# Recognition of a 4Fe-4S dicluster domain-containing protein by a small designed binder

## The two sequences and the site

The target is a 4Fe-4S dicluster domain-containing protein from Bacillota; domains of this kind typically hold iron-sulfur clusters through their cysteines. The binder is a minibinder of 68 residues.

Target sequence: MDIKQEKPLTEKTEKPHPLSAMPKSKHIVVDTEACGGCLTCEFACSARHFEGVCNADYSAIQIGADMLDYHFDAAVCRQCRSASCVAVCKKGALKFDEHTGARYVDKELCIGCGLCVKACPFSDEKNPLIRRVRIGKKQVIVKCDLCHGFEDGPLCIKICPKQAVSLK

Starting binder sequence: QYLYSEFHDPDIRIFSFLLDGRYYMGFIDRNGRTLTAIAPTLDDLRDAVRKAARDNGFPEEDVPEVPQ

Predicted structure:
């Protein structure tokens, strides 16, 4: 029997974190049938996390829109158990919030190297759950953290006019 | 709280919200350009949206009404 626990991978071939797998966490889910594509969640996310700046590229939640077919997709970190992003971070900047379950980036420790972006098994260009974004002169890692540090919790849930965003 | 925007132009999307005592509103035109205005009241927001549009060359007919 292999001492390392081999868990089924979902979408990308990424081995789970060794025997210290992260606890299950809730995560943001978007009901894409209810979504109206207004992007309020993106701009609110940006404004909260980046000192009032409204730039959709700074948002951890990303809504893909096809306005011809009125079809919407959502990309947001799943706060997954494998937490490959935490495992590869050489600066210890990717941390775990034991109260919310969020995997969050400590901006004071993060150097913007992007190893976590490459390591995420669920994120790619079409489904960008975690991204490296240029903000000013710095490279910043943008990923949902369940609004870590804000006592009122995930803003995207509260702000959605269609009530399409929830925590599961 | 505030507004869900209705599109009468399917190529233009509108967002608005209240955060930390300030009203935010913006729209995304058919070319993907985003215009954002921020103000402490809805009345001031209406003025800020129109000013931001003028300063950024958006035609006044493309500027959405500030929601109630």
């Amino acid at each position: 029997m292999d001492i390392k626990q081999e868990k089924p991978l979902t979408e990308k071939t990424e081995k789970p974190h060794p025997l210290s797998a992260m606890p299950k966490s809730k995560h943001i889910v978007v009901d894409t049938e209810a979504c109206g594509g207004c992007l309020t969640c993106e701009f609110a996310c940006s404004a909260r996390h980046f000192e009032g700046v409204c730039n959709a590229d700074y948002s951890a939640i990303q809504i893909g829109a096809d306005m011809l077919d009125y079809h919407f997709d959502a990309a947001v970190c799943r706060q997954c158990r494998s937490a490959s992003c935490v495992a590869v971070c050489k600066k210890g900047a990717l941390k775990f919030d034991e109260h919310t379950g969020a995997r969050y980036v400590d901006k004071e420790l993060c150097i913007g190297c992007g190893l976590c972006v490459k390591a995420c098994p669920f994120s790619d260009e079409k489904n960008p759950l975690i991204r490296r974004v240029r903000i000013g002169k710095k490279q910043v890692i943008v990923k949902c953290d369940l609004c870590h540090g804000f006592e009122d919790g995930p803003l995207c849930i509260k702000i959605c006019p269609k009530q399409a965003v929830s925590l599961k | 709280q505030y507004l869900y925007s209705e599109f009468h132009d399917p190529d233009i999307r509108i967002f608005s919200f209240l955060l930390d005592g300030r009203y935010y509103m913006g729209f995304i035109d058919r070319n993907g350009r985003t215009l954002t205005a921020i103000a402490p009241t809805l009345d001031d927001l209406r003025d800020a949206v129109r000013k931001a549009a003028r300063d950024n060359g958006f035609p006044e007919e493309d500027v959405p009404e500030v929601p109630q």

Every statement about binding made here derives from computed structural models, not from measurement.

The binder meets the target mainly through its three strands and the loops beside them. On the target, the center of the site is a helical stretch carrying T40, F43, A44, A47 and R48. On one side lies the loop of G37, C38 and L39, with M67 nearby; on another lie G52 and C54; a further helical segment offers L155 and I159. In the starting design, binder residues F15 and F17 on the first strand cover T40 and F43, and F17 also reaches A44, A47 and I159. L19 lies against A47, R48 and L155. From the second strand, Y24 meets A47, G52 and C54, and I28 meets L39 and F43. T34 and T36 on the third strand touch F43 and C54. In the loops, Y2 leans on I159 and R13 spans G37, L39 and M67.

Each mutant below is compared with the template, the best design so far.

## The N-terminal loop and the helix of F43

As a variant of the template, L3H+M25F is predicted to be a stronger binder of the target, and it becomes the new template. L3 sits in the N-terminal loop and M25 on the second strand. Neither residue holds a lasting contact with the target before or after replacement, while Y2 loses I159 and R13 loses M67. The contacts therefore do not explain the gain, which belongs to the pair.

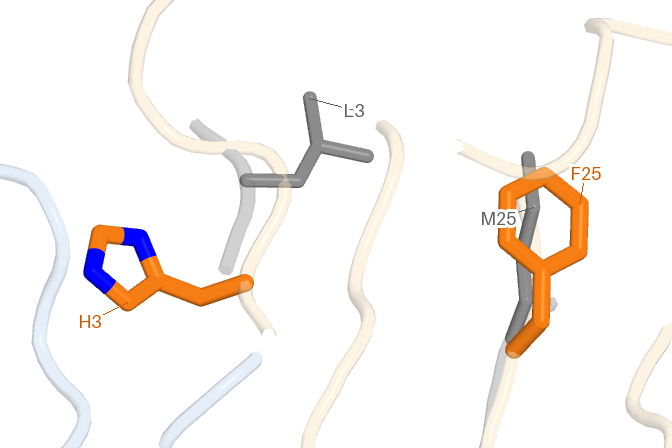
Close-up of L3H and M25F, with the old side chain in gray, the new one in orange and target residues in blue; no target residue is close enough to be drawn. Only one of the repeated predictions is pictured each time, with dashes for its possible hydrogen bonds; the text goes by what most predictions agree on, which may be fewer bonds.

Upon R13N+F17Y, the complex with the target is predicted to form far less readily, and the template stands. In the template, R13 rests against C38, and F17 lies against F43, A44 and A47. The model finds no reliable placement for either new residue. A plausible reason is that tyrosine brings a polar hydroxyl into a largely nonpolar site, although the simultaneous loss of the arginine prevents a clean assignment.

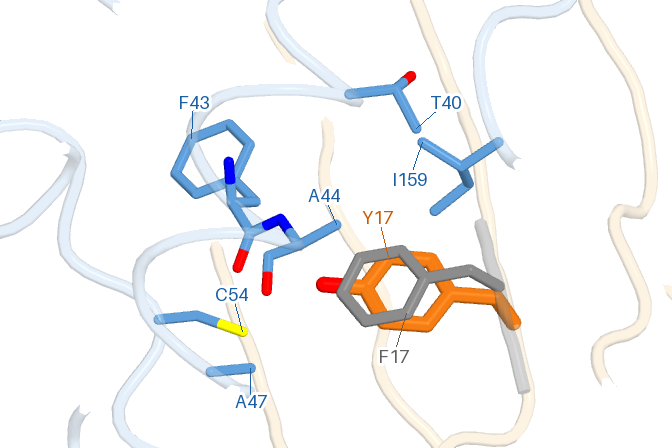
Close-up of F17Y, with target residues T40, F43, A44, A47, C54 and I159.

Variant F15M+L19F+I38L on the binder; predicted affinity falls far below that of the template, which is kept. M15 retains T40 and F43 and adds L39. F19 keeps A47, R48 and L155, and L38 still only grazes G52. S5 gains C38 and T36 gains F43, but F17 loses A47. The contact list is thus nearly intact and does not account for so large a drop; the added bulk of F19 may disturb the fit.

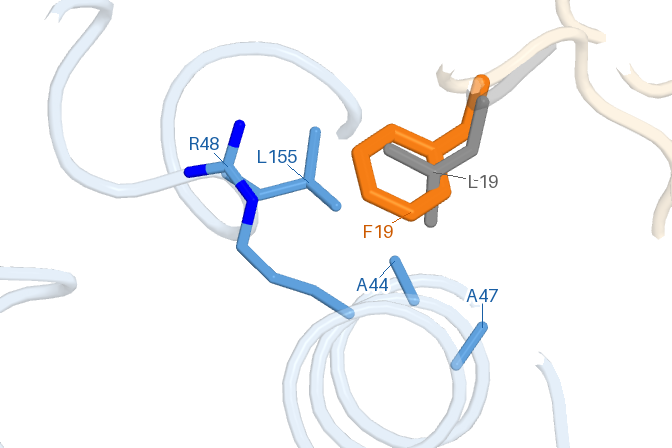
Close-up of L19F, with target residues A44, A47, R48 and L155.

Per the model, F17L+I28V probably impairs recognition of the target severely, so the template is unchanged. F17 begins against F43, A44 and A47, and I28 against F43. Neither L17 nor V28 receives a dependable position. Both new side chains are smaller than the old ones, which probably leaves the nonpolar surface around F43 less well filled.

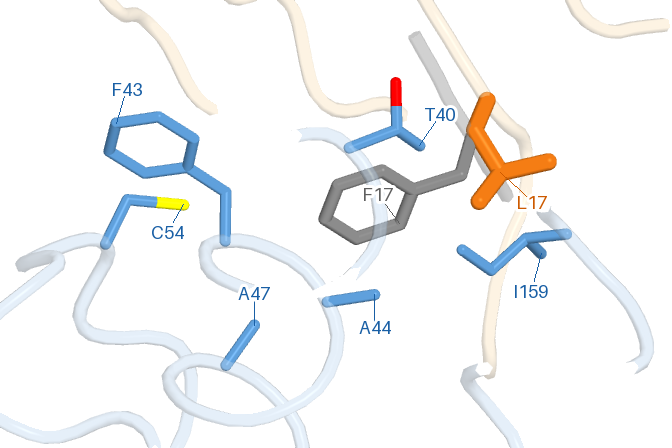
Close-up of F17L, the variant laid onto the earlier design's pose, with target residues T40, F43, A44, A47, C54 and I159.

## The loop of G37 to L39 and the binder's first strand

A change is made to the binder: R13L+I38H. The predicted outcome for binding is a decline, plain but not among the most severe, and the template remains. L13 keeps C38 and adds L39, while the side chain of H38 forms a hydrogen bond to the backbone of G52, which I38 merely brushes. On paper the mutant gains contacts, so these do not explain its loss. The missing positive charge at position 13 is one possible cause.

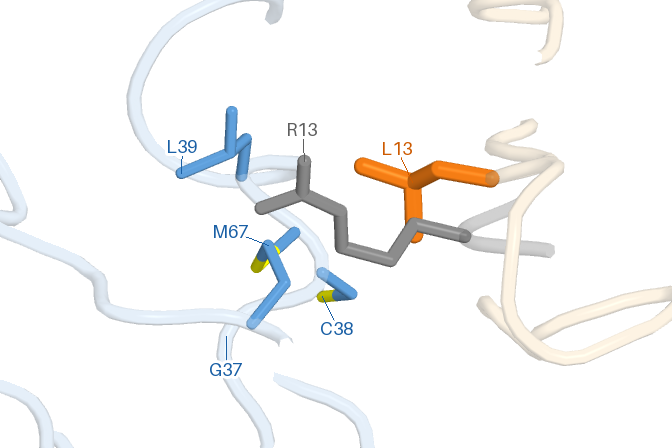
Close-up of R13L, with target residues G37, C38, L39 and M67.

As a variant of the template, R13Q+F15I is predicted to be a much weaker binder of the target and is not carried forward. R13 touches C38 in the template, and F15 lies over T40 and F43. The model cannot place Q13 or I15 with confidence. Isoleucine lacks the flat aromatic ring of phenylalanine and probably covers F43 less well, but the two replacements are not separated.

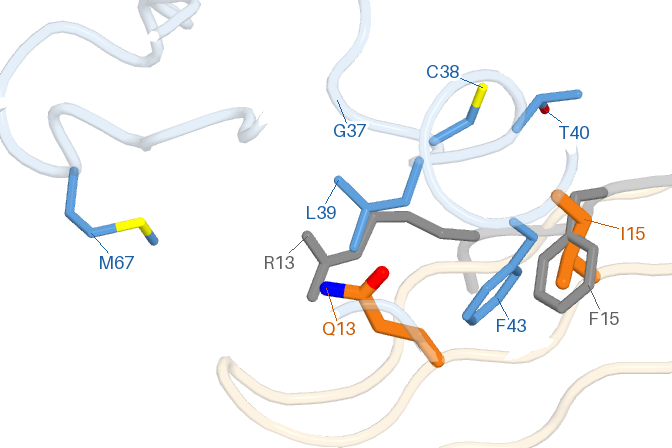
Close-up of F15I and R13Q, with target residues G37, C38, L39, T40, F43 and M67.

Upon I14M+I38N+T41S, the complex with the target is predicted to form more readily, and this mutant becomes the template. M14, on the first strand, still lies only at the margin of C38 and T40, as I14 does. N38, on the third strand, remains at the edge of G52, and position 41, in a loop, makes no lasting contact in either form. The binder's pose shifts, yet the listed contacts at these positions do not reveal why the trio helps.

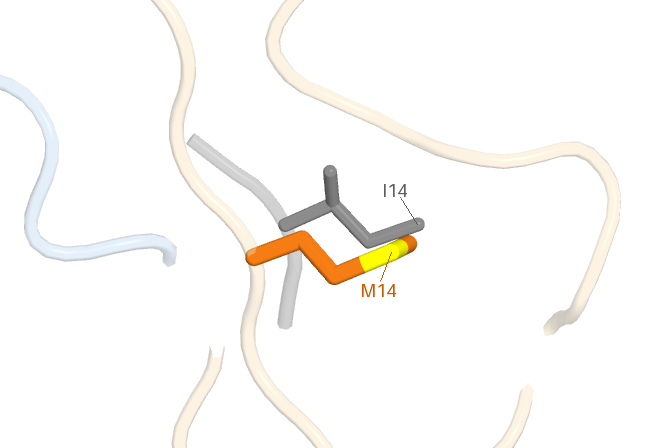
Close-up of I14M; no target residue is close enough to be drawn.

Variant P10T+F17M on the binder; predicted affinity drops far below that of the template, which stands. P10, in a loop, has only marginal contact with M67, and T10 has none. In the present template F17 reaches F43, A44, A47 and I159; M17 keeps only A44 and I159. The pose moves, and L19 loses R48. The narrower, non-aromatic methionine probably cannot cover F43 and A47 as the phenyl ring does.

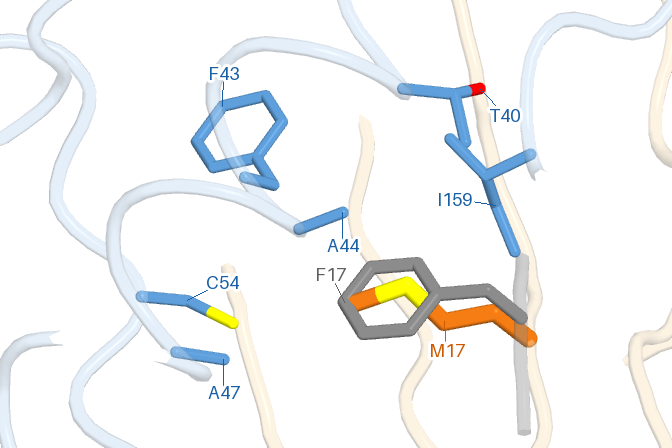
Close-up of F17M, with target residues T40, F43, A44, A47, C54 and I159.

## The binder's N-terminal loop and second strand

Per the model, S5A+D9S probably enhances recognition of the target, and the pair enters the template. Both positions lie in loops and hold no lasting target contact before or after. The effect appears elsewhere: the pose shifts, and Y2 gains a hydrogen bond to D152 along with contacts to L155 and K158, while I28 gives up F43. Removing the negative charge of D9 may ease the approach, but the model does not isolate that replacement.

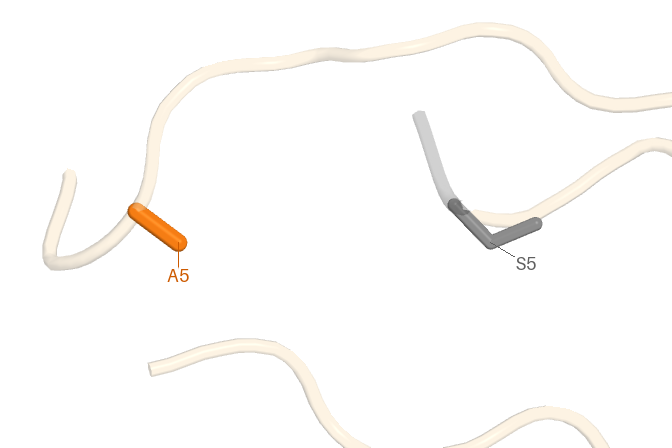
Close-up of S5A, the old binder laid onto the new pose; no target residue is close enough to be drawn.

A change is made to the binder: R13I+I28F. The predicted outcome for binding is a steep decline, and the template is retained. There, the side chain of R13 makes a hydrogen bond to the backbone of G37 and lies against L39, which I28 also touches. I13 cannot make that hydrogen bond and meets C38 instead. F28 gathers C38, L39 and F43, and A5 gains C38, but Y2 loses D152, L155 and K158. The gains around F28 evidently do not offset these losses in the model.

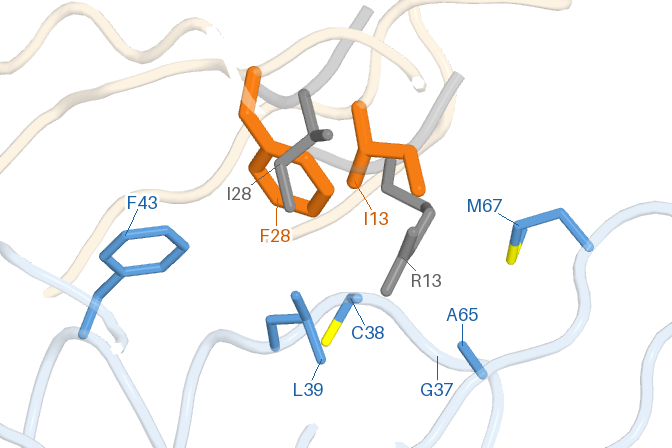
Close-up of R13I and I28F, with target residues G37, C38, L39, F43, A65 and M67.

As a variant of the template, Y2N+N38E is predicted to be a far weaker binder of the target, and the template holds. Y2 bonds to D152 and covers L155, K158 and I159; N2 only skims I159. E38 loses even the slight contact N38 has with G52. H3 also leaves I159 and F7 leaves P161, though Y4 picks up P161. Asparagine is probably too small to replace the tyrosine ring, with the effect of E38 left unresolved.

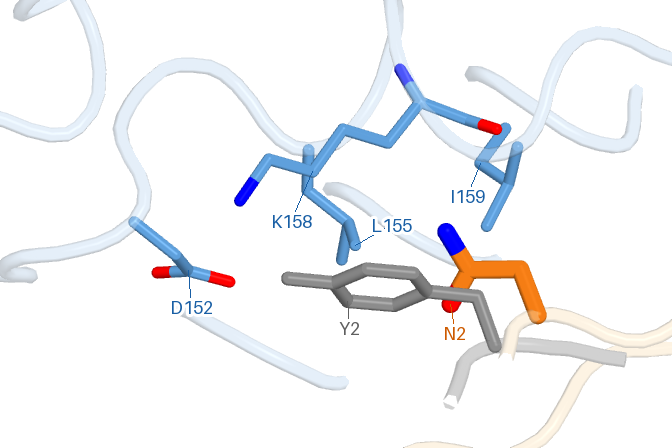
Close-up of Y2N, with target residues D152, L155, K158 and I159.

Upon I28F+T34I, the complex with the target is predicted to form less readily; the loss is plain rather than large, and the template does not change. F28 keeps L39 and adds F43, and I34, on the third strand, stays on F43 as T34 does. No listed contact is lost, so the contacts leave the decline unexplained. The greater bulk of both new side chains may strain the packing near F43.

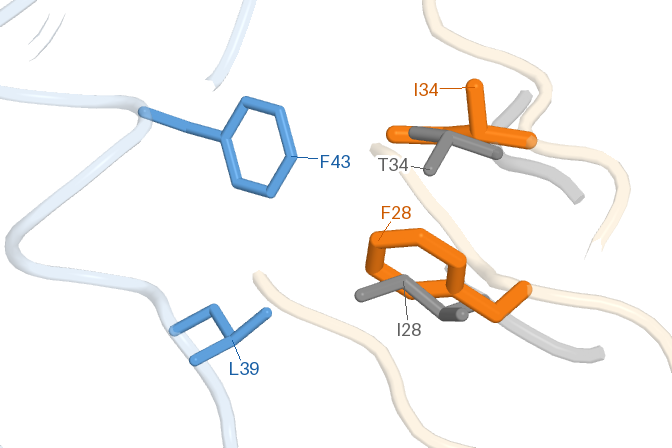
Close-up of I28F and T34I, with target residues L39 and F43.

## The strand faces and the ends of the site

Variant F7R+F15Y+F17M on the binder; predicted affinity falls far below that of the template, which is kept. F7, in the N-terminal loop, lies against C38 and P161; F15 covers T40 and F43; F17 covers F43, A44, A47 and I159. None of the three new side chains can be placed reliably. The triple replacement probably fails by making this mostly nonpolar contact more polar and less aromatic, but no single residue can be held responsible.

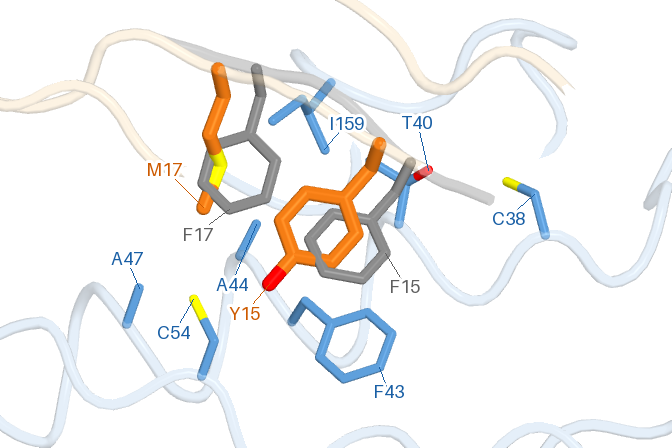
Close-up of F17M and F15Y, with target residues C38, T40, F43, A44, A47, C54 and I159.

Per the model, H3V+Y24L+T36Y probably impairs recognition of the target strongly, and the template stays in place. H3 rests on I159, Y24 on A47, G52 and C54, and T36 on F43 and C54. The model assigns no trustworthy position to V3, L24 or Y36. Changing Y24 to leucine removes an aromatic ring while T36Y adds one, so the two neighboring surfaces probably no longer fit as before.

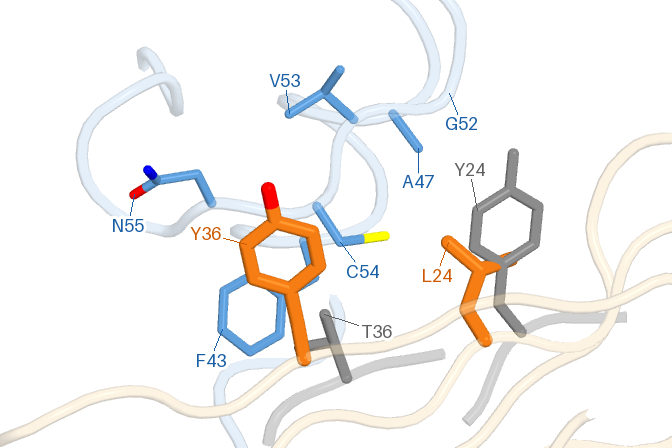
Close-up of Y24L and T36Y, with target residues F43, A47, G52, V53, C54 and N55.

A change is made to the binder: R13M+Y24F. The predicted outcome for binding is a large decline, and the template is not replaced. F24 keeps A47, G52 and C54, so the ring still finds its place without the hydroxyl. M13, however, loses the hydrogen bond to G37 and the contact with L39, touching C38 instead. The pose shifts, A5 gains C38, and Y2 loses D152, L155 and K158. The loss of arginine's charge and hydrogen bond is the likelier source, though Y24F cannot be cleared.

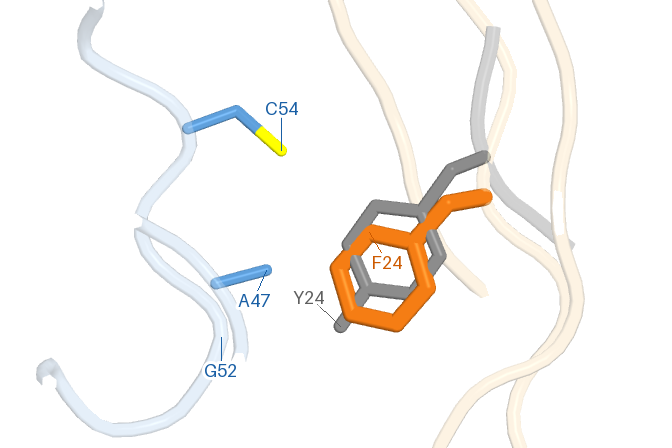
Close-up of Y24F, with target residues A47, G52 and C54.

As a variant of the template, Y2W+N38F is predicted to be a much weaker binder of the target and is set aside. W2 keeps none of the contacts Y2 makes with D152, L155, K158 and I159. F38 still just reaches G52, and R13 loses L39. Tryptophan is aromatic but larger than tyrosine and lacks its hydroxyl, so it probably does not suit the same space.

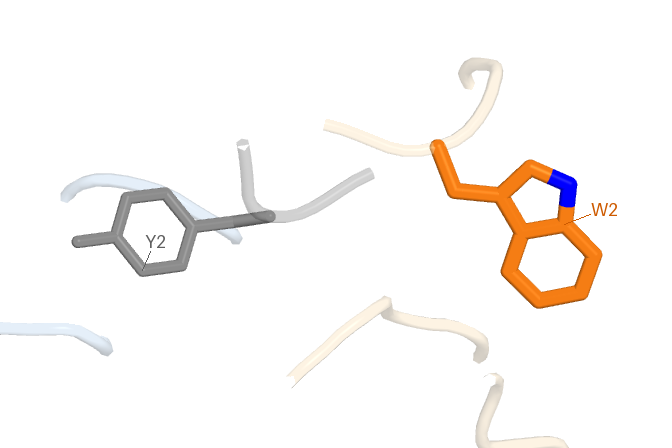
Close-up of Y2W, the old binder laid onto the new pose; no target residue is close enough to be drawn.

## What this target asks of a binder

The best design overall is the template formed by S5A+D9S, which also carries L3H, M25F, I14M, I38N and T41S. It is predicted to bind far better than the starting design.

Final binder sequence: QYHYAEFHSPDIRMFSFLLDGRYYFGFIDRNGRTLTANAPSLDDLRDAVRKAARDNGFPEEDVPEVPQ

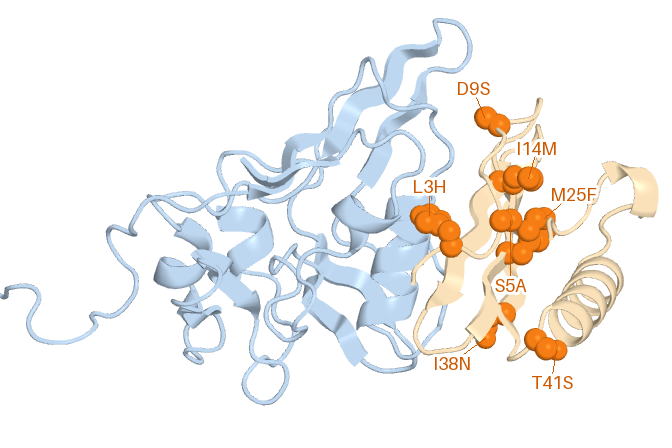
The whole final complex, with the target in pale blue, the binder in pale orange and the side chains that differ from the start as orange spheres.

The predictions favor a nonpolar, aromatic center. Phenylalanine at 17 suits F43, A44, A47 and I159: tyrosine, leucine and methionine all accompany large losses there. Phenylalanine at 15 suits T40 and F43, where methionine, isoleucine and tyrosine likewise appear only in much weaker mutants. L19 is best left alone, on the thinner evidence of one combined mutant.

At the edges, the predictions favor side chains that combine reach with polarity. R13 serves the loop of G37 to L39, and every neutral replacement tried there coincides with a loss. Y2 joins D152 to the helical surface of L155, K158 and I159; neither a smaller nor a larger side chain replaces it. Y24 is worth keeping against A47, G52 and C54, although F24 preserves those contacts. I28 is also best retained, since more contact from phenylalanine brings no predicted benefit.

These lessons keep a shared doubt, because every mutant combines replacements. The predicted gains all come from sets at positions with little or no direct contact, which suggests adjusting the surroundings while sparing the main contact residues. What the predictions advise against is trimming or adding polarity to the central phenylalanines, removing the charge at 13, and judging a replacement by its contacts alone.